User: The target is a ricin B lectin domain-containing protein from Bacteroidota: MIFFSLSYCKKEGAGPENEIEDTTVDVTLANPPILRTPYPVIHLADNLDEQDQLGYCIDTRGRGFNEELHAHSCKARGGDVQFFFNKETLQICSVEFTGYCIEMPGGASKGMSLRLFESDTSSSDQKFVYNEDSGEFVPEENLTLCLAVGETSAAAGIYMSRSLTLELSSETDVKLKQWVIHE

The starting design is a 94-residue minibinder: MSIKEYFEEIEKNIEDIPEDIRRNFLDFLEELKIDIEEGKFNDKRLKRWVFLIGHLMKFSPDYKPVFRLIKKLMEKALGKPVKLPGGFGEEDEQ

Modelled complex:
């Protein structure tokens, strides 16, 4: 099944088949970003009321290759803020750093930071299930957890940054764990 | 000066700035260029731009000639005066 990109409520379509626009994410509950980042990109549905209105994308820290990840303002230039979800392998992978995907080192656990690592399609530490109804990325090996951004932001140049960690879904505000995928 | 010429002049004036700081200017210019090109740089979005340039000024306070060019670029693109944080670029250097 292919999700089309979500847009601001311009149509009232209901079913996914034969519909040009996807309505599976309830945009009336989110304050979406003004997104200018090239596709593919994965970003939070809500801009978290950040004043730059750019939203938060999955990103690598700093410039050049870095295994450390965070959520970063969805910058218009793209690059290291561009990630995609491979529905066949269940991996979240970098566009900028080809052949590298998100890994949960040592297996999924609450509070864990994630890292960018060489793609291994057999590794359970790189497998996520994307719940199309909730917008959550859930580690395949532990369905109680979700990929979430932190509640506080910090400056990153002209942009903003938040932590990117695994957290208990039941304890995490929906705005911190609801992701939109654009292919 | 045209909008394109303002972008070129600013980029020329930041060539010698340390890379980390220069990247901040380049990122700001790219965001602004896209909004201008899409016809979305307007009063409705000015609050966002005031935030972004305030952030840039916080990290790059010693680059006054560049900020003067940015102010003029924004005024050219908006078609009206633009006030930067702290009154920057006013005639009296308040």
């Amino acid at each position: 099944m292919i999700f089309f990109s979500l847009s601001y409520c311009k149509k009232e379509g209901a079913g996914p088949e034969n519909e040009i626009e996807d309505t599976t994410v309830d945009v009336t509950l989110a304050n979406p970003p003004i997104l200018r980042t090239p596709y593919p990109v994965i970003h939070l549905a809500d801009n978290l009321d950040e004043q730059d209105q750019l939203g938060y994308c999955i990103d690598t820290r700093g410039r050049g290759f870095n295994e450390e990840l965070h959520a970063h303002s969805c910058k218009a230039r793209g690059g290291d803020v561009q990630f995609f979800f491979n529905k066949e392998t269940l991996q979240i992978c970098s566009v900028e750093f080809t052949g590298y995907c998100i890994e949960m080192p040592g297996g999924a656990s609450k509070g864990m930071s994630l890292r960018l690592f060489e793609s291994d399609t057999s590794s359970s530490d790189q497998k996520f299930v994307y719940n199309e109804d909730s917008g959550e990325f859930v580690p395949e090996e532990n369905l109680t957890l979700c990929l979430a951004v932190g509640e506080t932001s910090a400056a990153a140049g002209i942009y903003m940054s938040r932590s990117l960690t695994l957290e208990l879904s039941s304890e995490t505000d929906v705005k911190l764990k609801q992701w939109v995928i654009h292919e | 000066m045209s909008i394109k010429e303002y972008f070129e002049e600013i980029e020329k004036n930041i060539e010698d700035i340390p890379e980390d700081i220069r990247r901040n200017f380049l990122d700001f210019l790219e965001e602004l260029k896209i909004d201008i090109e899409e016809g979305k740089f307007n009063d409705k979005r000015l609050k966002r731009w005031v935030f972004l340039i305030g952030h840039l000024m916080k990290f790059s306070p010693d680059y006054k000639p560049v900020f003067r060019l940015i102010k003029k670029l924004m005024e050219k693109a908006l078609g009206k005066p633009v006030k930067l944080p702290g009154g920057f670029g006013e005639e009296d250097e308040q």

Where do they meet?

Model: Mostly on target loops. Binder helix 2 faces the target's Arg36, Arg63, Ala76, Arg77 and strand residue Tyr159. Helix 3 lies against target Gln51 to Gln53, Gly157 and Ile158. All structures and outcomes here are computed, with no experiment behind them.

User: Is binding up, down or flat after the binder edits R48I and F59I?

Model: Predicted up, so this mutant becomes the template, the best design so far and the base for further edits. In helix 3, Ile48 still rests on target Asp52 and Gln53 but loses arginine's hydrogen bond to the Asp52 backbone. Ile59 keeps target Gly157 and leaves Ala155. These losses don't explain the gain, and neither edit can be credited alone.

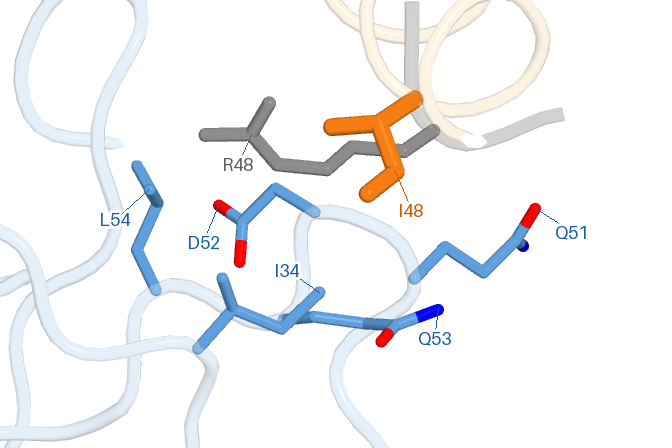
R48I near target Asp52 and Gln53, with the old side chain gray, the new orange and target residues blue. These views use one predicted model apiece and draw its polar contacts as dashes; the text counts only contacts that most of the models share.

User: How does R45K rank against the template?

Model: Below it in predicted binding. Lys45 in helix 3 still touches target Ile34 and no longer holds a positive charge near target Arg36. That looks helpful, so the contacts leave the drop unexplained.

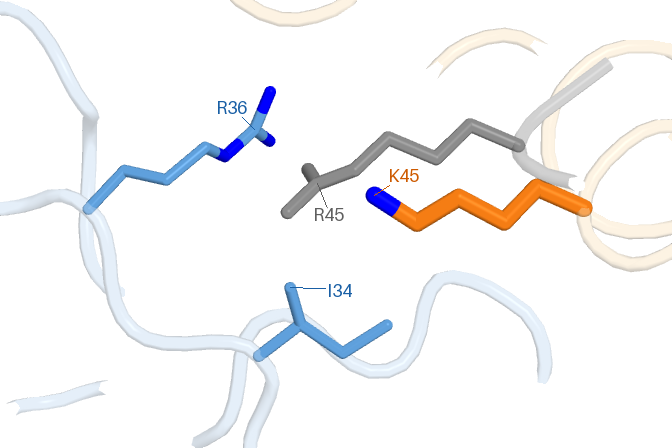
R45K beside target Ile34 and Arg36.

User: Is the I34L mutant a poorer binder?

Model: Yes, it is modelled as poorer. This helix 2 position keeps target Ala76 and adds Arg36, but binder His55 loses its hydrogen bond to the backbone of target Gly157. Leucine's different branching may shift how the binder sits.

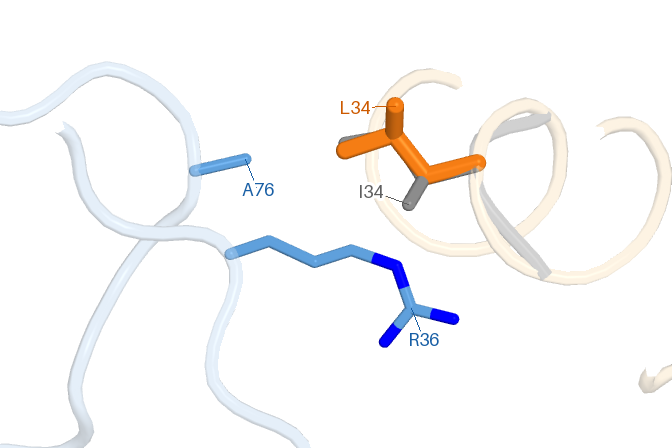
I34L near target Arg36 and Ala76, with the old binder overlaid on the new pose.

User: What is the expected outcome of L52R?

Model: Probably much diminished binding. Leu52 in helix 3 lies against target Asp52. Arginine hydrogen-bonds to that residue's backbone but brings positive charge near target Arg36, while binder His55 stops packing against target Ile158. Repulsion and lost packing plausibly outweigh the new bond.

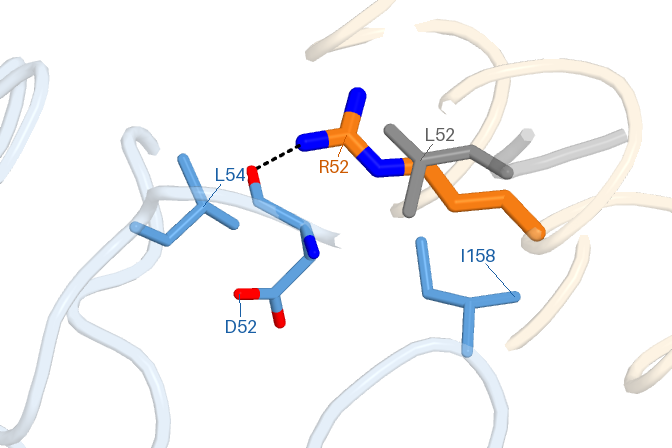
L52R among target Asp52, Leu54 and Ile158.

User: Does F51L bring stronger binding?

Model: No, predicted binding weakens. Phe51 in helix 3 spans target Gln51 and Asp52, whereas leucine reaches only Gln51. Binder Asn24 picks up target Gly157, which apparently cannot replace the ring's broad surface.

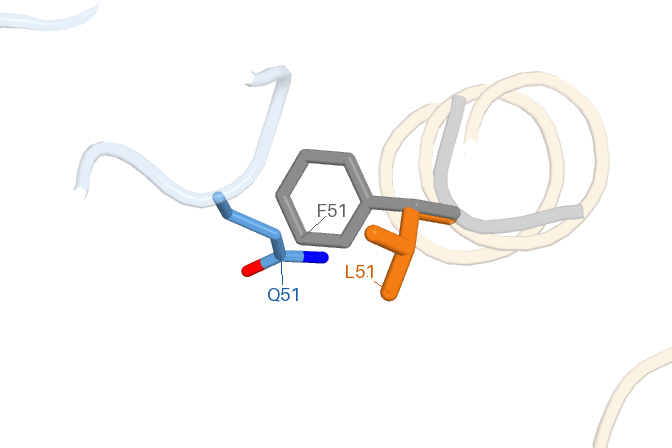
F51L beside target Gln51, with the old binder overlaid on the new pose.

User: Is R45Q predicted to bind more strongly?

Model: No, it appears comparable, and the template stays. Gln45 keeps target Ile34 and replaces the like-charge pairing with target Arg36 by a hydrogen bond. However, binder Glu31 loses its salt bridge to that arginine, so the effects may cancel.

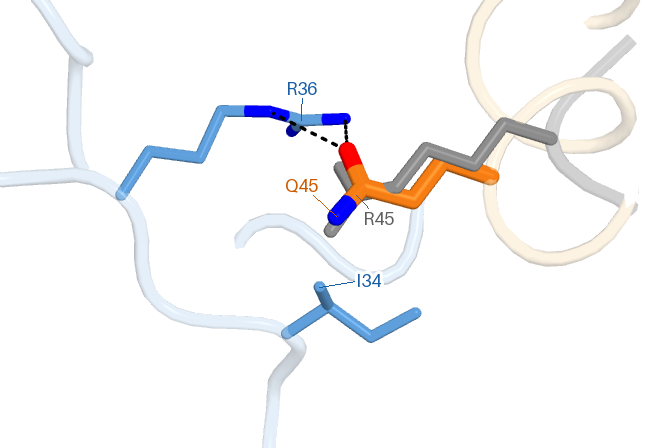
R45Q beside target Ile34 and Arg36.

User: Up, down or flat after R23E?

Model: Sharply up in the prediction, making this the new template. Arg23 in helix 2 sits against target Arg63, positive beside positive. Glutamate keeps that packing and adds a salt bridge and a backbone hydrogen bond with target Arg77. That arginine also gains packing from binder Leu26 and a salt bridge from binder Asp27. Reversing the charge likely turns repulsion into attraction.

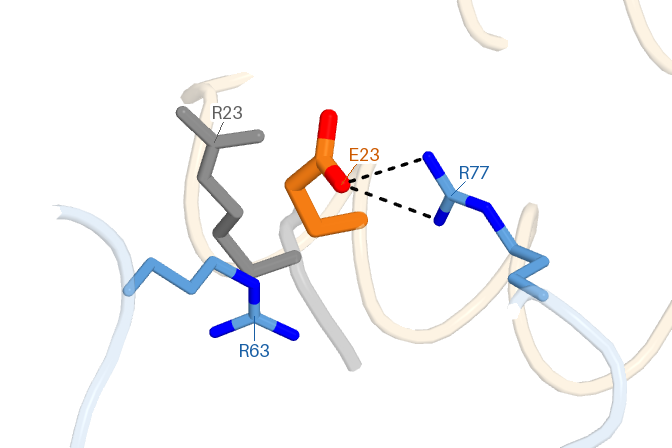
R23E near target Arg63 and Arg77.

User: Where does D27E with I59W rank?

Model: Far below the template in predicted binding. In the template, binder Asp27 forms salt bridges with target Arg63 and Arg77, and binder Ile59 touches target Gly157. The mutant cannot be placed reliably, so its contacts are unknown. Either larger side chain might fit badly.

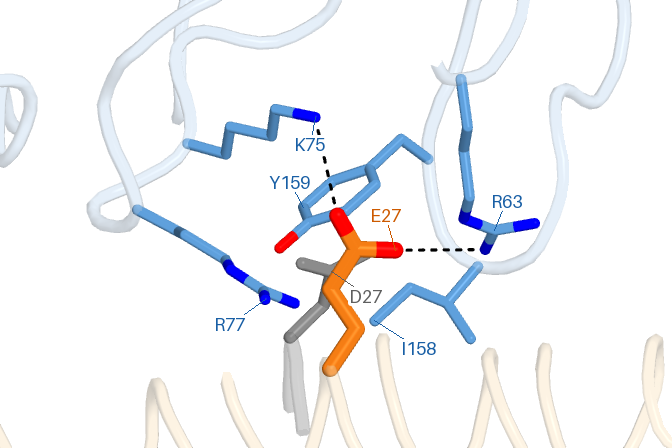
D27E near target Arg63, Arg77, Ile158 and Tyr159.

User: Is the mutant with E23R and H55N a poorer binder?

Model: Yes, it is predicted to be far poorer. Arg23 loses the bonds to target Arg77 and again puts like charge beside Arg63. In helix 3, Asn55 preserves histidine's packing and backbone hydrogen bond with target Ile158. Given the result for R23E alone, its reversal is the likelier cause.

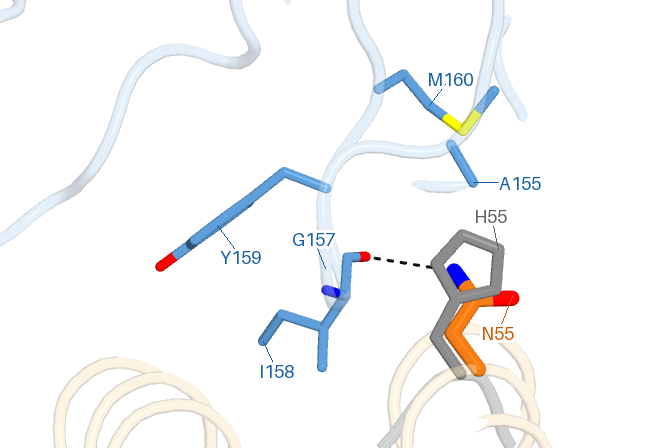
H55N near target Gly157, Ile158 and Tyr159.

User: What is expected of I34L on the current template?

Model: Probably much weaker binding. Either side chain touches target Arg36, but the neighbors change: binder Asp35 and Glu38 gain contacts with that arginine, while binder Glu31 loses its salt bridge to it and binder Glu30 leaves target Ala76. Leucine again seems to disturb contacts elsewhere.

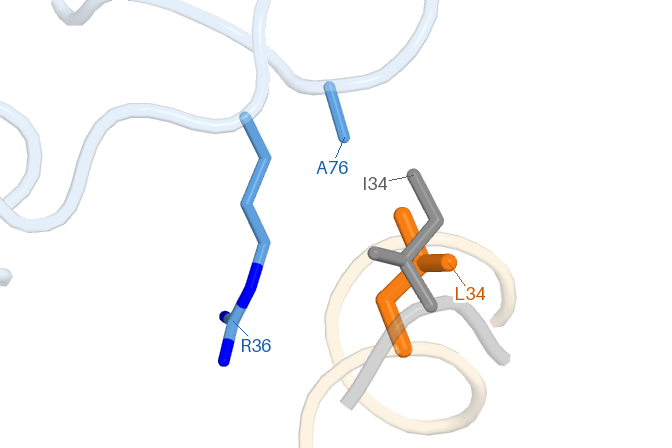
I34L beside target Arg36 and Ala76.

User: Does W49L strengthen binding?

Model: Yes, stronger binding is predicted, and the edit joins the template. Both side chains at this helix 3 position only graze target Arg36. New packing appears elsewhere: binder Asn24, Glu31 and Leu52 meet target Ile158, Arg36 and Leu54, respectively. Removing the bulky ring may let the helices settle against the target.

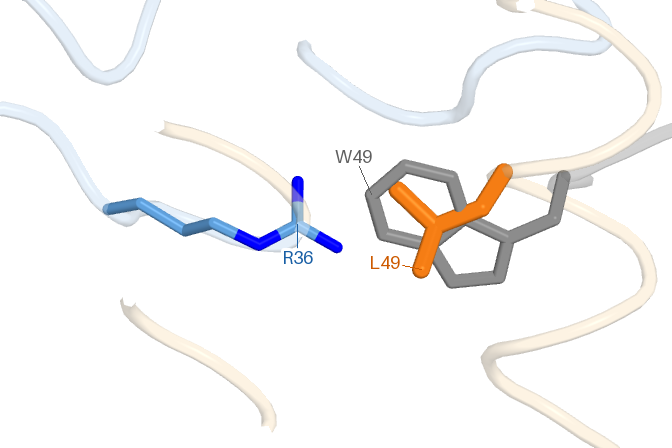
W49L near target Arg36.

User: Are L26E and L52M together predicted to bind more strongly?

Model: No, the mutant appears to bind far more weakly. In helix 2, Glu26 nearly loses leucine's contact with target Arg77, and binder Glu23 loses its salt bridge there. Met52 keeps target Leu54 but trades Asp52 and Tyr159 for Ile158. Either edit could be responsible, but an acid placed near an arginine evidently need not pair with it.

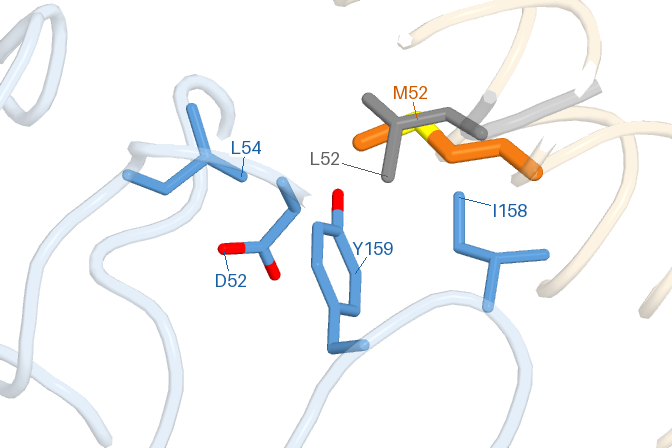
L52M among target Asp52, Leu54, Ile158 and Tyr159.

User: Which way does binding go after E31W?

Model: Steeply down, as modelled. Glu31 in helix 2 makes a salt bridge with target Arg36 and hydrogen bonds to Tyr159 and the Ala76 backbone. Tryptophan offers only packing, against target Ile34, Arg36, Leu54 and Ala76, and binder Leu52 loses target Asp52 and Tyr159. Bulk seems a poor substitute for those polar bonds.

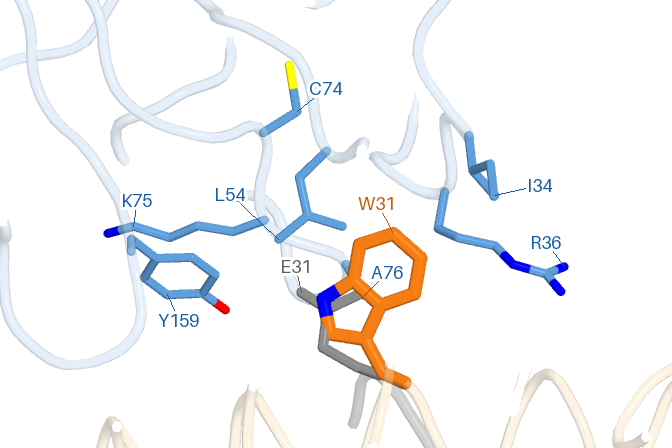
E31W among target Ile34, Arg36, Leu54, Ala76 and Tyr159.

User: How does F28W with E30S rank?

Model: Below the template in computed binding. In helix 2, Trp28 rests on target Ile158, which phenylalanine only brushes. Ser30 keeps target Arg77 but loses Ala76, and binder Leu26, Glu31 and Leu52 each shed some packing. The losses may outweigh the gain, though the edits' effects cannot be separated.

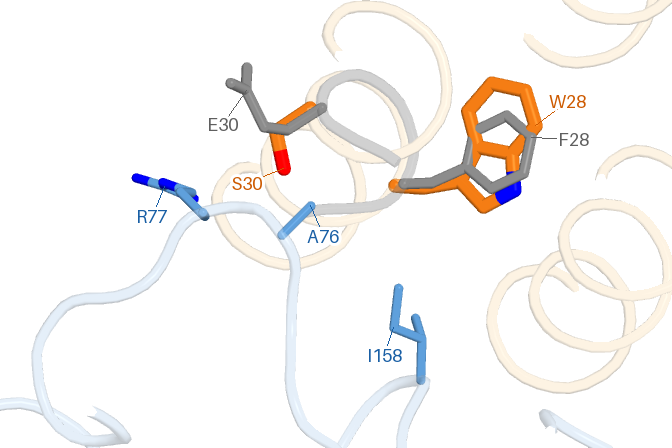
E30S and F28W near target Ala76, Arg77 and Ile158.

User: Is the E31L mutant a poorer binder?

Model: Yes, it is predicted to be poorer. Leucine touches target Arg36, Leu54 and Ala76 but cannot make glutamate's salt bridge or hydrogen bonds. Since a smaller hydrophobic residue also falls short, the polar bonds probably matter in their own right.

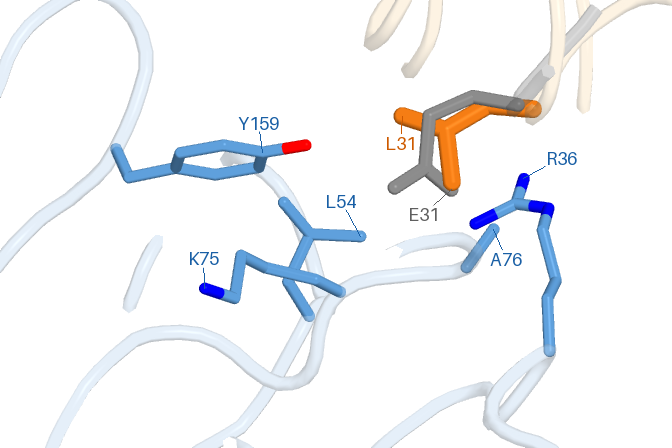
E31L among target Arg36, Leu54, Ala76 and Tyr159.

User: What outcome is expected for E23A?

Model: Probably diminished binding. In this template, binder Glu23 forms salt bridges with target Arg63 and Arg77. Alanine scarcely reaches Arg63, and binder Asp27 also loses its bridge to Arg77. This suggests that glutamate contributes attraction beyond simply removing a positive charge.

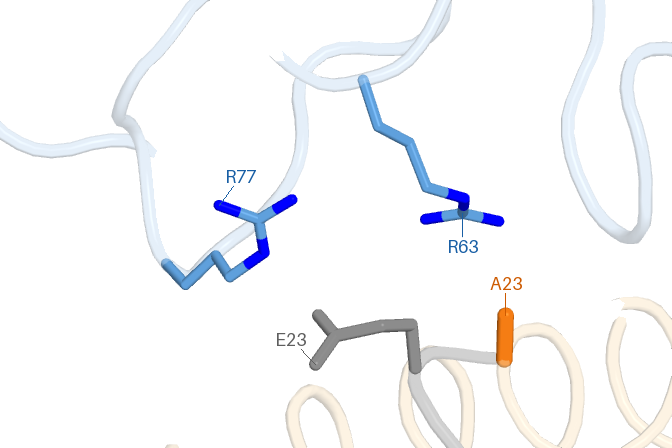
E23A near target Arg63 and Arg77.

User: Do D27T and D35M bring stronger binding?

Model: No, predicted binding weakens greatly. In helix 2, Thr27 touches target Ile158 and Tyr159 but forfeits aspartate's salt bridges to Arg63 and Arg77. Met35 replaces a salt bridge to target Arg36 with simple packing. Lost charge pairing is the likely cause, with each edit's share unknown.

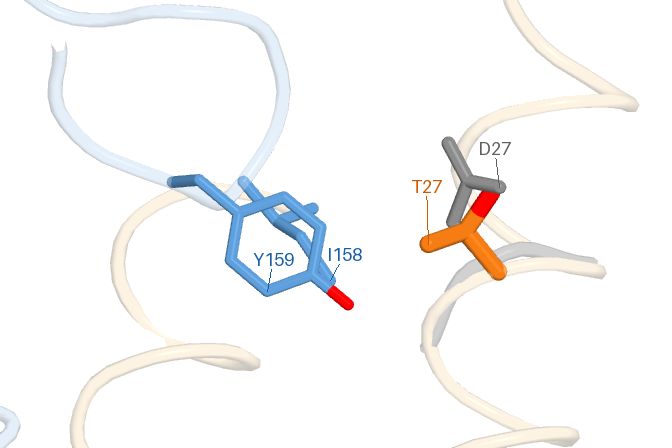
D27T near target Ile158 and Tyr159, with the old binder overlaid on the new pose.

User: Which design is best overall?

Model: The template carrying R23E, R48I, W49L and F59I. It is predicted to bind far better than the start, with a confidently modelled interface.

Its sequence is: MSIKEYFEEIEKNIEDIPEDIRENFLDFLEELKIDIEEGKFNDKRLKILVFLIGHLMKISPDYKPVFRLIKKLMEKALGKPVKLPGGFGEEDEQ

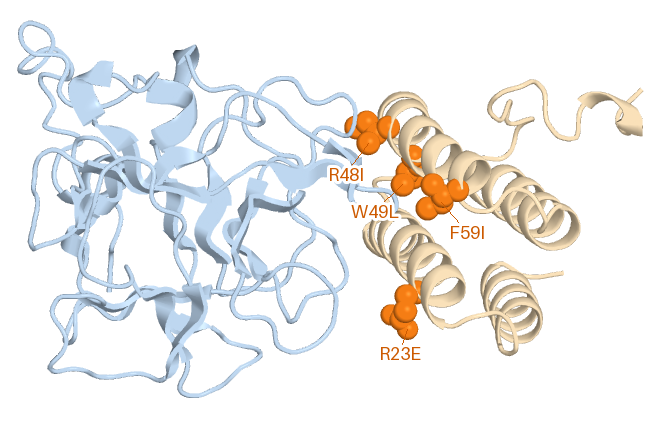
The final complex, with the target pale blue, the binder pale orange and side chains that differ from the start as orange spheres.

User: What does this target want from a binder?

Model: The predictions favor an acidic helix 2 facing the target's arginines. Binder Glu23 and Asp27 pair with target Arg63 and Arg77, while binder Glu31 and Asp35 pair with target Arg36. Glu31 also hydrogen-bonds to target Tyr159 and the Ala76 backbone. The evidence is clearest for positions 23 and 31, which are edited singly.

For packing, they favor keeping the binder's branched Ile34, aromatic Phe51 and hydrophobic Leu52, with His55 against target Ile158. Leucine is preferred to tryptophan at binder position 49, and isoleucines at 48 and 59 are favored as a pair.

They disfavor arginine at binder positions 23 and 52, lysine at 45, leucine at 34 or 51, and trading the paired acids for nonpolar side chains, even when those touch more of the target.